Antibody substitutions against a MazG domain

The target is the NTP pyrophosphohydrolase MazG putative catalytic core domain-containing protein from Bacillales.

Target sequence: MHQVNKAVFEERERQNEKWGRQKHSYLRWYTILGEEVGEVAEALQQDMVNAKSTDADDLYKELIQVAAVASAFAEQVKSESKR

Starting antibody Fv, numbered sequentially along each chain: VH: EVQLVQSGPELKKPGASVKVSCKASGYTFTYSLINWVRQAPGQGLEWMGWILINNRKTTYADDFKGRFVFSLDTSVSTAYLQISSLKAEDTAVYYCERFSRPDNWGQGTLVTVSS VL: DIQVTQSPSSLSASVGDRVTITCITSTDIGYLLNWYQQKPGKVPKLLISGADNLLPGVPSRFSGSGSGTDFTLTISSLQPEDVATYYCLQDYDLPFTFGQGTKVEIK

The predicted pose of the binder on its target:
């Protein structure tokens, strides 16, 4: 658990360097998150077709990106609930 | 590379119909949405509405309820705008937009309606 | 519907000038205002989301500010390639609404 959560934290930092601290409408957040989930599905289909163990690294990376996007979205939602 | 490629320009008479296509590539189409935006000649941008890809749910701005229909063919990652009973005031460039980060726009489709 | 009033409708400025464009909304939209650039003959491009979040690849001379009902796009030092029409868009509530646009030209 700790290593995976650290990877999510590090991906959050990488995304903040690329995008800044993001603020979006919930609909735009939905499309961002949905597109990342689609990349997980693509990685799963490649693993099933190719049956390669190295494709598990791609799935892990995509899952970390999903978690990071969800984390950023949740942070925005939480900050707005303290109004 | 994300691309939205729209169908070519259309010249139509009043009362006809037109169907504009917007083919998406380079991203996961299924969990996204497409905005449609109109720009009349020399005028500003006007939001027409959106279609949510995964459940085909549409929302139209009031001025676009009725004659304007958004649809999809997910087998070819394509969104459509159909305009029926064309009027001269429908003359405009019609854009599809990937509403995401970053955004991506189709190149626009000029629809000209004249007698 | 949320009205978005953009001003000025056009402006002409010299290279190096500071340019300020404003959007005022009819109701409090928090920070959910976006800025788009449309260069002559080109498609629109998102510059700024959420009032002040600059997209990657957008020059740092562009900045956004504001919340509630009053929002500002600033170009700190106007360049020739900044000749465009600028639009704001509120995506707080349906229907989404664009401002009328501000055409920026070089003297």
């Amino acid at each position: 658990m700790h290593q995976v959560n650290k990877a999510v934290f590090e991906e959050r930092e990488r995304q903040n360097e690329k995008w800044g601290r993001q603020k979006h409408s919930y609909l735009r957040w939905y499309t961002i998150l949905g597109e990342e989930v689609g990349e997980v599905a693509e990685a799963l289909q490649q693993d099933m077709v190719n049956a390669k163990s190295t494709d598990a690294d791609d799935l892990y990376k995509e899952l970390i990106q999903v978690a990071a996007v969800a984390s950023a979205f949740a942070e925005q939602v939480k900050s707005e609930s303290k109004r | 590379e994300v691309q939205l490629v729209q169908s070519g320009p259309e010249l139509k008479k009043p009362g006809a119909s037109v169907k504009v296509s917007c083919k998406a590539s380079g991203y996961t189409f299924t969990y996204s949405l497409i905005n449609w935006v109109r720009q009349a000649p020399g005028q500003g941008l006007e939001w027409m509405g959106w279609i949510l890809i995964n459940n085909r749910k549409t929302t139209y701005a009031d001025d676009f309820k009725g004659r304007f229909v958004f649809s999809l063919d997910t087998s070819v990652s394509t969104a459509y705008l159909q305009i029926s009973s064309l009027k001269a005031e429908d003359t405009a460039v019609y854009y599809c937009e990937r509403f995401s980060r970053p955004d991506n726009w189709g190149q626009g489709t000029l629809v000209t309606v004249s007698s | 519907d949320i009205q978005v009033t953009q001003s000025p409708s056009s402006l002409s400025a010299s290279v190096g000038d500071r340019v300020t464009i404003t959007c005022i909304t009819s109701t409090d939209i928090g920070y959910l205002l976006n800025w788009y650039q449309q260069k002559p003959g080109k498609v629109p491009k998102l510059l700024i989301s959420g009032a002040d979040n600059l997209l990657p690849g957008v020059p740092s001379r562009f900045s956004g500010s504001g919340s509630g009902t009053d929002f500002t796009l600033t170009i700190s030092s106007l360049q020739p390639e900044d000749v465009a029409t600028y639009y704001c868009l509120q995506d707080y509530d349906l229907p989404f609404t664009f401002g009328q646009g501000t055409k920026v030209e070089i003297k």

All structures and outcomes here come from computed predictions of the interface, not from measurements.

Problem. What does heavy-chain F99Y + P102A, in CDR-H3, do to the starting design?

Solution. Predicted binding is improved, and this becomes the baseline. A previously uncertain pose is now defined: Y99 lies against target L27 and R28 and hydrogen-bonds to S25 and, through backbone, T31, while A102 touches target W19. The added hydroxyl and the loss of a rigid proline may both help.

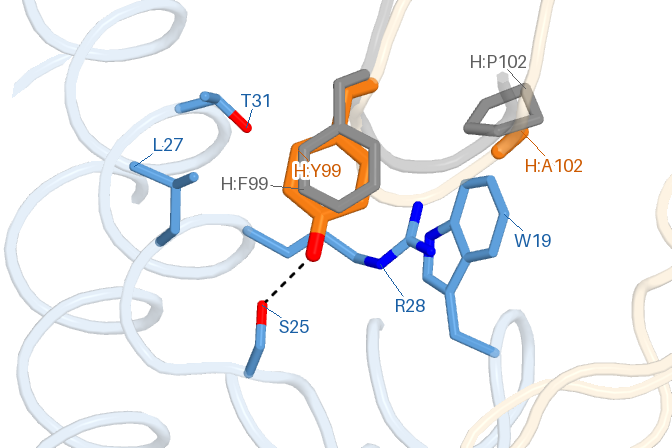
Heavy-chain F99Y + P102A near target W19, S25, L27, R28 and T31, with old side chains gray, new ones orange and target residues blue. Throughout, dashed lines are the polar contacts of just the one model drawn; the text follows the consensus of the predictions, so the two can differ.

Problem. How does heavy-chain S32P + L33K (CDR-H1) with light-chain P56L (CDR-L2) fare?

Solution. The modelled interface deteriorates sharply, with no reliable pose. S32 had touched target E35, L33 target L27, and P56 target K18 and W19. A charge beside leucine or a proline-distorted loop could be responsible.

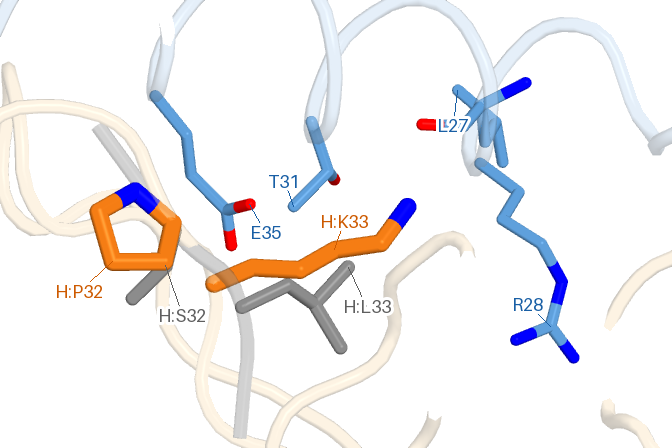
Heavy-chain S32P + L33K near target L27, R28, T31 and E35.

Problem. What follows from heavy-chain Y31N + S100N (CDR-H1 and H3) with light-chain Y92A (CDR-L3)?

Solution. Predicted binding is essentially unchanged, so the baseline stays. N31 adds a hydrogen bond to the backbone of target G34, and N100 keeps serine's bonds to target R28 and E35 while reaching I32. Light-chain position 92 has no stable contact either way. Extra contacts need not bring a gain.

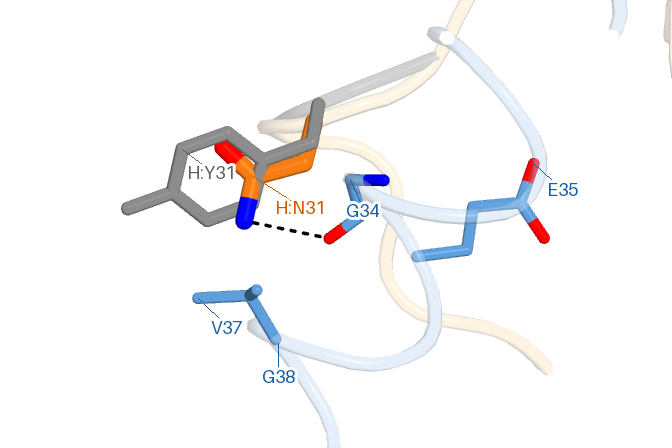
Heavy-chain Y31N near target G34, E35, V37 and G38.

Problem. What is the effect of heavy-chain L33V + R101Y, in CDR-H1 and H3?

Solution. Predicted binding is reduced, and the pose becomes uncertain. L33 had met target L27, while R101 lay along target W19 and I32 and hydrogen-bonded to Q22. Valine may fall short, and tyrosine may lack arginine's flexible reach.

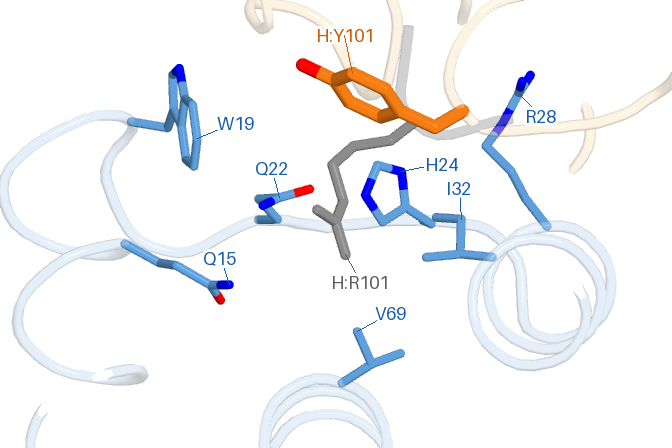
Heavy-chain R101Y near target W19, Q22 and I32.

Problem. How does heavy-chain T28R (CDR-H1) with light-chain N53S + D91W (CDR-L2 and L3) compare?

Solution. Predicted binding is greatly reduced, and no dependable pose emerges. T28 had touched target G38, and N53 only grazed target W19, R21 and Q22. D91 formed a salt bridge with target R28, which tryptophan cannot do, making that substitution a plausible cause.

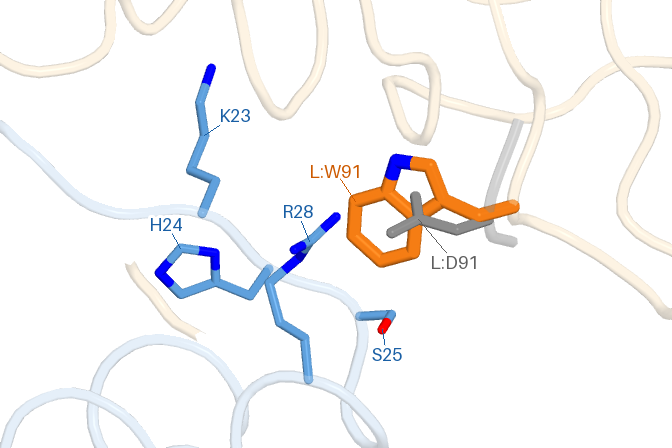
Light-chain D91W near target S25 and R28, with the variant laid onto the earlier design's pose.

Problem. What happens with light-chain Y31V + L32F in CDR-L1?

Solution. The modelled interface deteriorates, leaving the placement unresolved. Y31 had rested on target K23 and hydrogen-bonded to E80, a bond valine's side chain cannot make. Phenylalanine may also fit target H24 and S25 less well than L32 does.

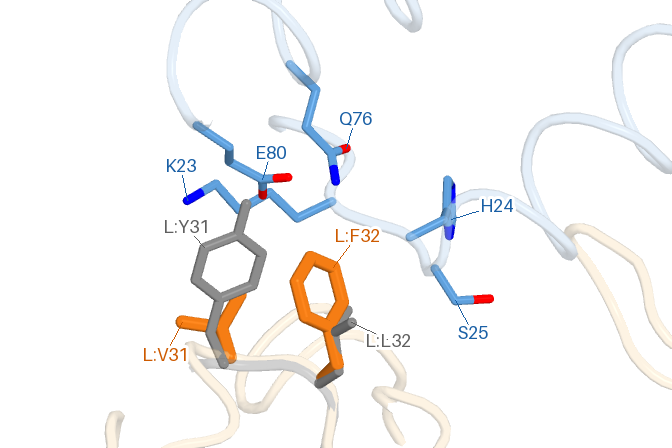
Light-chain Y31V + L32F near target K23, H24, S25 and E80.

Problem. What does heavy-chain T28Q + Y31N (CDR-H1) with light-chain L94E (CDR-L3) do?

Solution. The modelled interface improves greatly, and all three substitutions enter the baseline. Where threonine touched only target G38, Q28 extends along E35, G38 and E39 and hydrogen-bonds to E42. N31 bonds to the backbone of target G34, and E94 grazes target L27, where leucine had no lasting contact. Since Y31N also appears in the neutral step 3, glutamine's reach is a likely contributor, though it is not isolated.

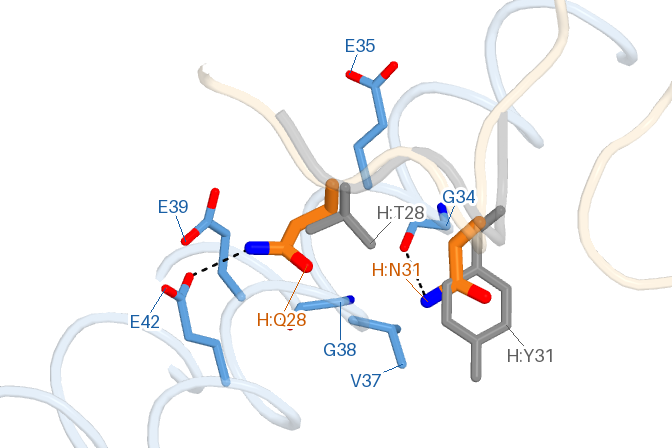
Heavy-chain T28Q + Y31N near target G34, E35, G38, E39 and E42.

Problem. How does heavy-chain Q28T + N31F, in CDR-H1, turn out?

Solution. Predicted binding is reduced. T28 retains only the contact with target G38, giving up the E42 bond, and F31 touches target G34 without bonding to it. This helix face appears to favor amide side chains.

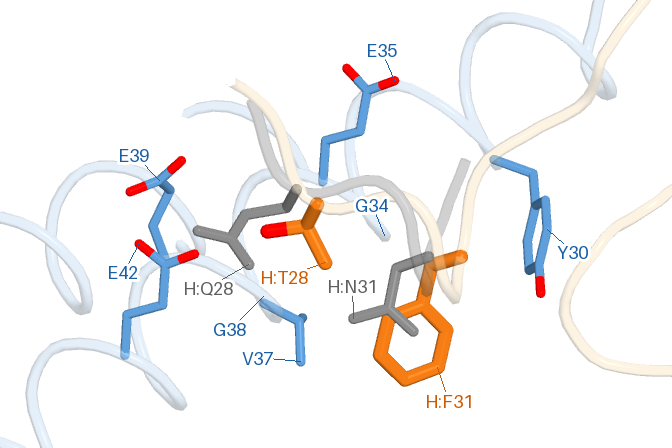
Heavy-chain Q28T + N31F near target G34, G38 and E42.

Problem. What results from heavy-chain L52A + R101A, in CDR-H2 and H3?

Solution. Predicted binding is reduced substantially. A52 loses leucine's contact with target Y30, and A101 keeps target W19 and I32 but loses Q22. Light-chain F96 now leans on target L27, apparently too little to replace the removed bulk.

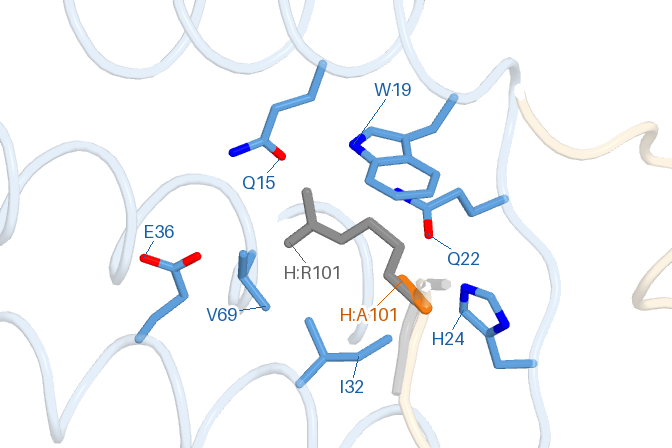
Heavy-chain R101A near target W19, Q22 and I32.

Problem. How does CDR-H3 respond to heavy-chain S100Q + R101K?

Solution. The modelled interface deteriorates. Q100 keeps serine's bonds and adds contacts with target T31 and I32, but K101 loses target Q22. Light-chain N53 also shifts its bond from the backbone of target W19 to that of R21. Positive charge alone may not replace arginine's broad guanidinium group.

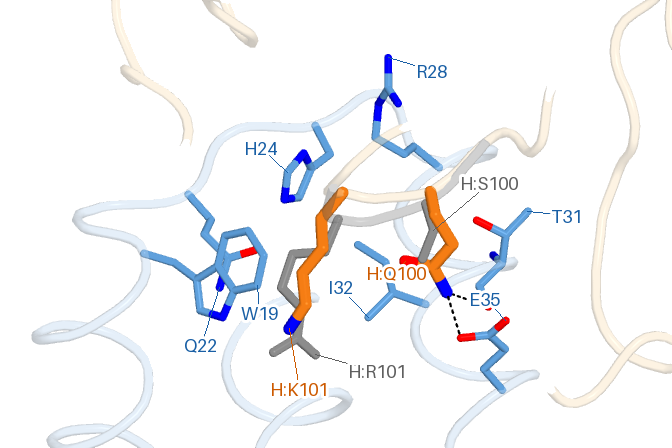
Heavy-chain S100Q + R101K near target W19, Q22, T31, I32 and E35.

Problem. What comes of heavy-chain R98I + Y99N (CDR-H3) with light-chain Y31P (CDR-L1)?

Solution. Predicted binding is severely reduced, without a trustworthy pose. The substitutions remove R98's salt bridge to target E35, Y99's ring against target L27 and R28, and Y31's bond to target E80. Any of these losses could matter.

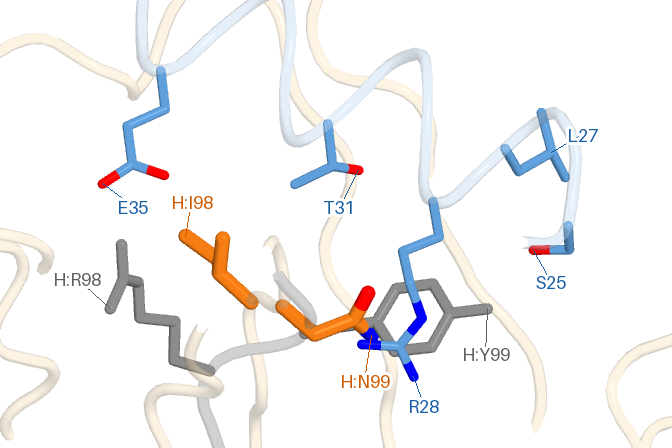
Heavy-chain R98I + Y99N near target S25, L27, R28 and E35.

Problem. What does light-chain D52S + L55Q do in CDR-L2?

Solution. The modelled interface deteriorates markedly. Neutral S52 loses the salt bridge to target K23, while Q55 gains only a glancing contact with target W19. Light-chain Y31, G50 and N53 also lose hydrogen bonds, suggesting that the bridge steadies its neighborhood.

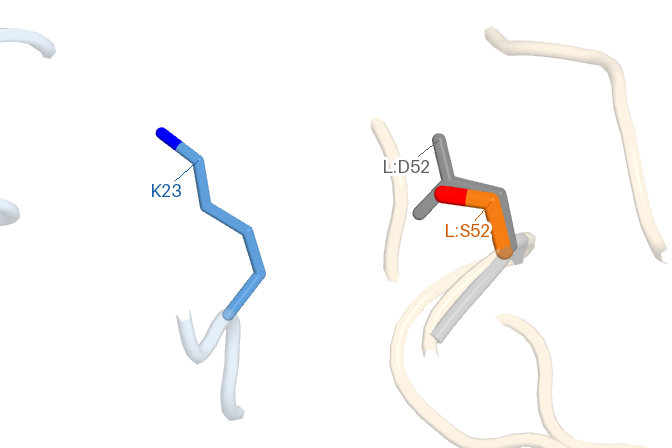
Light-chain D52S near target K23.

Problem. How does light-chain Y31H + G50Q, in CDR-L1 and L2, fare?

Solution. Predicted binding is greatly reduced. H31 loses the bond to target E80 and only brushes K23. Q50 presses on target K23 in place of glycine's backbone bond, and light-chain D52 switches its salt bridge from target K23 to R21. The added side chain may crowd the lysine.

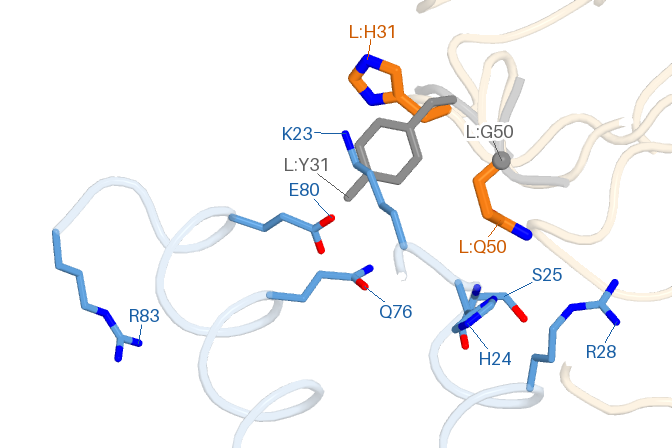
Light-chain Y31H + G50Q near target K23, H24 and E80.

Problem. What follows from light-chain L32Y + F96V, in CDR-L1 and L3?

Solution. The modelled interface deteriorates sharply. Y32 keeps target H24 and S25 and adds bonds to Q76 and E80, while V96 loses a faint contact with target L27. Heavy-chain N31 loses its bond to target G34 and L33 its contact with target T31, although S32 gains a bond to target E35. These mixed changes do not readily explain so large a decline.

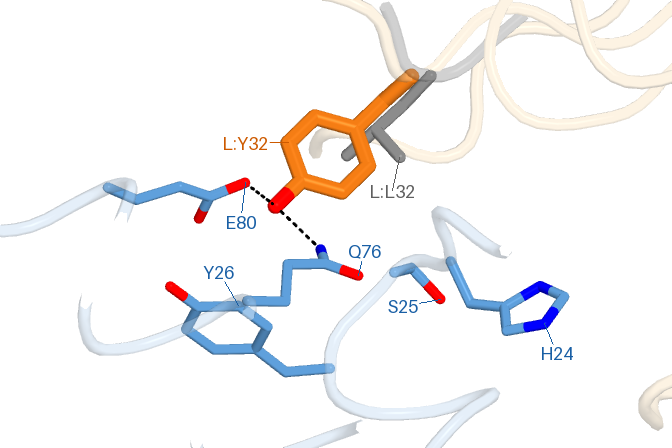
Light-chain L32Y near target H24, S25, Q76 and E80.

Problem. What is the effect of heavy-chain Q28T + N31Y (CDR-H1) with light-chain Y31H (CDR-L1)?

Solution. Predicted binding is reduced. The three positions still touch the target but lose their hydrogen bonds to its E42, G34 and E80, respectively, and heavy-chain N54 loses its bond to target Y30. Packing alone seems insufficient here.

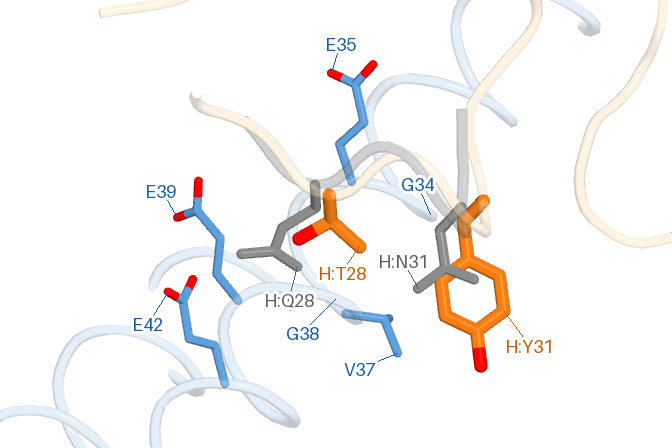
Heavy-chain Q28T + N31Y near target G34, G38 and E42.

Problem. How does heavy-chain W50R + Y99H, in CDR-H2 and H3, compare?

Solution. The modelled interface deteriorates greatly. R50 scarcely reaches target L27, which tryptophan had covered, and H99 retains only target R28, losing S25, L27 and T31. New hydrogen bonds elsewhere do not compensate, consistent with L27 needing large aromatic neighbors.

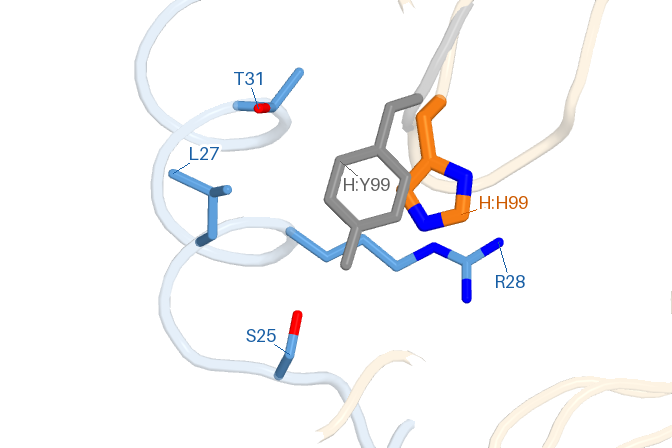
Heavy-chain Y99H near target S25, L27, R28 and T31.

Problem. What happens with heavy-chain T30K + S100N, in CDR-H1 and H3?

Solution. Predicted binding is improved, and both substitutions join the baseline. N100 preserves the bonds to target R28 and E35 and adds packing on I32. Heavy-chain R101 gains a bond to target Q15 but loses packing on Q22, and N31 loses its bond to target G34. Position 30 has no stable contact before or after, though lysine might complement the acidic helix from a distance. S100N also appears in the neutral step 3, so credit remains uncertain.

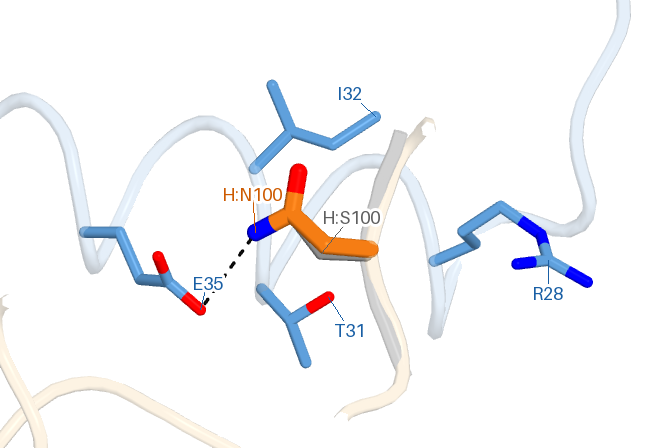
Heavy-chain S100N near target R28, T31, I32 and E35.

The best design overall carries heavy-chain T28Q + T30K + Y31N + F99Y + S100N + P102A and light-chain L94E. Its modelled interface is confident and greatly improved over the start.

Final sequence: VH: EVQLVQSGPELKKPGASVKVSCKASGYQFKNSLINWVRQAPGQGLEWMGWILINNRKTTYADDFKGRFVFSLDTSVSTAYLQISSLKAEDTAVYYCERYNRADNWGQGTLVTVSS VL: DIQVTQSPSSLSASVGDRVTITCITSTDIGYLLNWYQQKPGKVPKLLISGADNLLPGVPSRFSGSGSGTDFTLTISSLQPEDVATYYCLQDYDEPFTFGQGTKVEIK

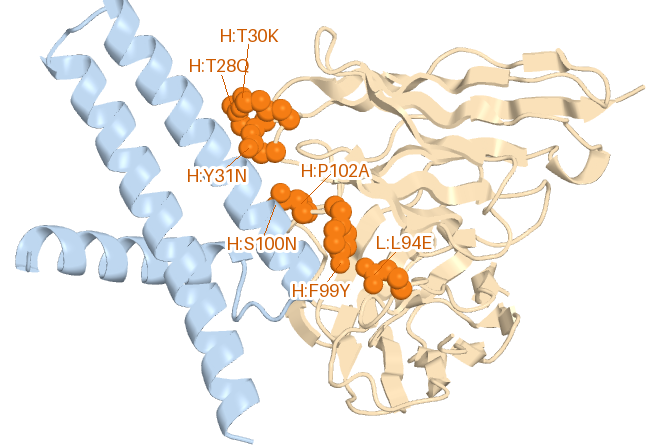
The final complex, with the target pale blue, the binder pale orange and side chains that differ from the start as orange spheres.

The predictions favor a nonpolar center, with heavy-chain L33, W50 and Y99 around target L27, and L52 against target Y30. They favor complementary charges: heavy-chain R98 for target E35, and light-chain D52 and D91 for target K23 and R28. Amides suit heavy-chain positions 28, 31 and 100 along the target helix, with glutamine at 28 long enough to reach E42. Target W19 is met by heavy-chain R101 and A102 and light-chain P56, with the arginine also bonding to target Q15 and Q22. Light-chain Y31 supplies the hydroxyl for target E80.

Although the grouped substitutions leave individual effects uncertain, the predictions argue against removing those salt bridges, placing charge beside target L27 at heavy-chain 33 or 50, replacing heavy-chain R101, shrinking either key tyrosine, or enlarging light-chain G50 or L32.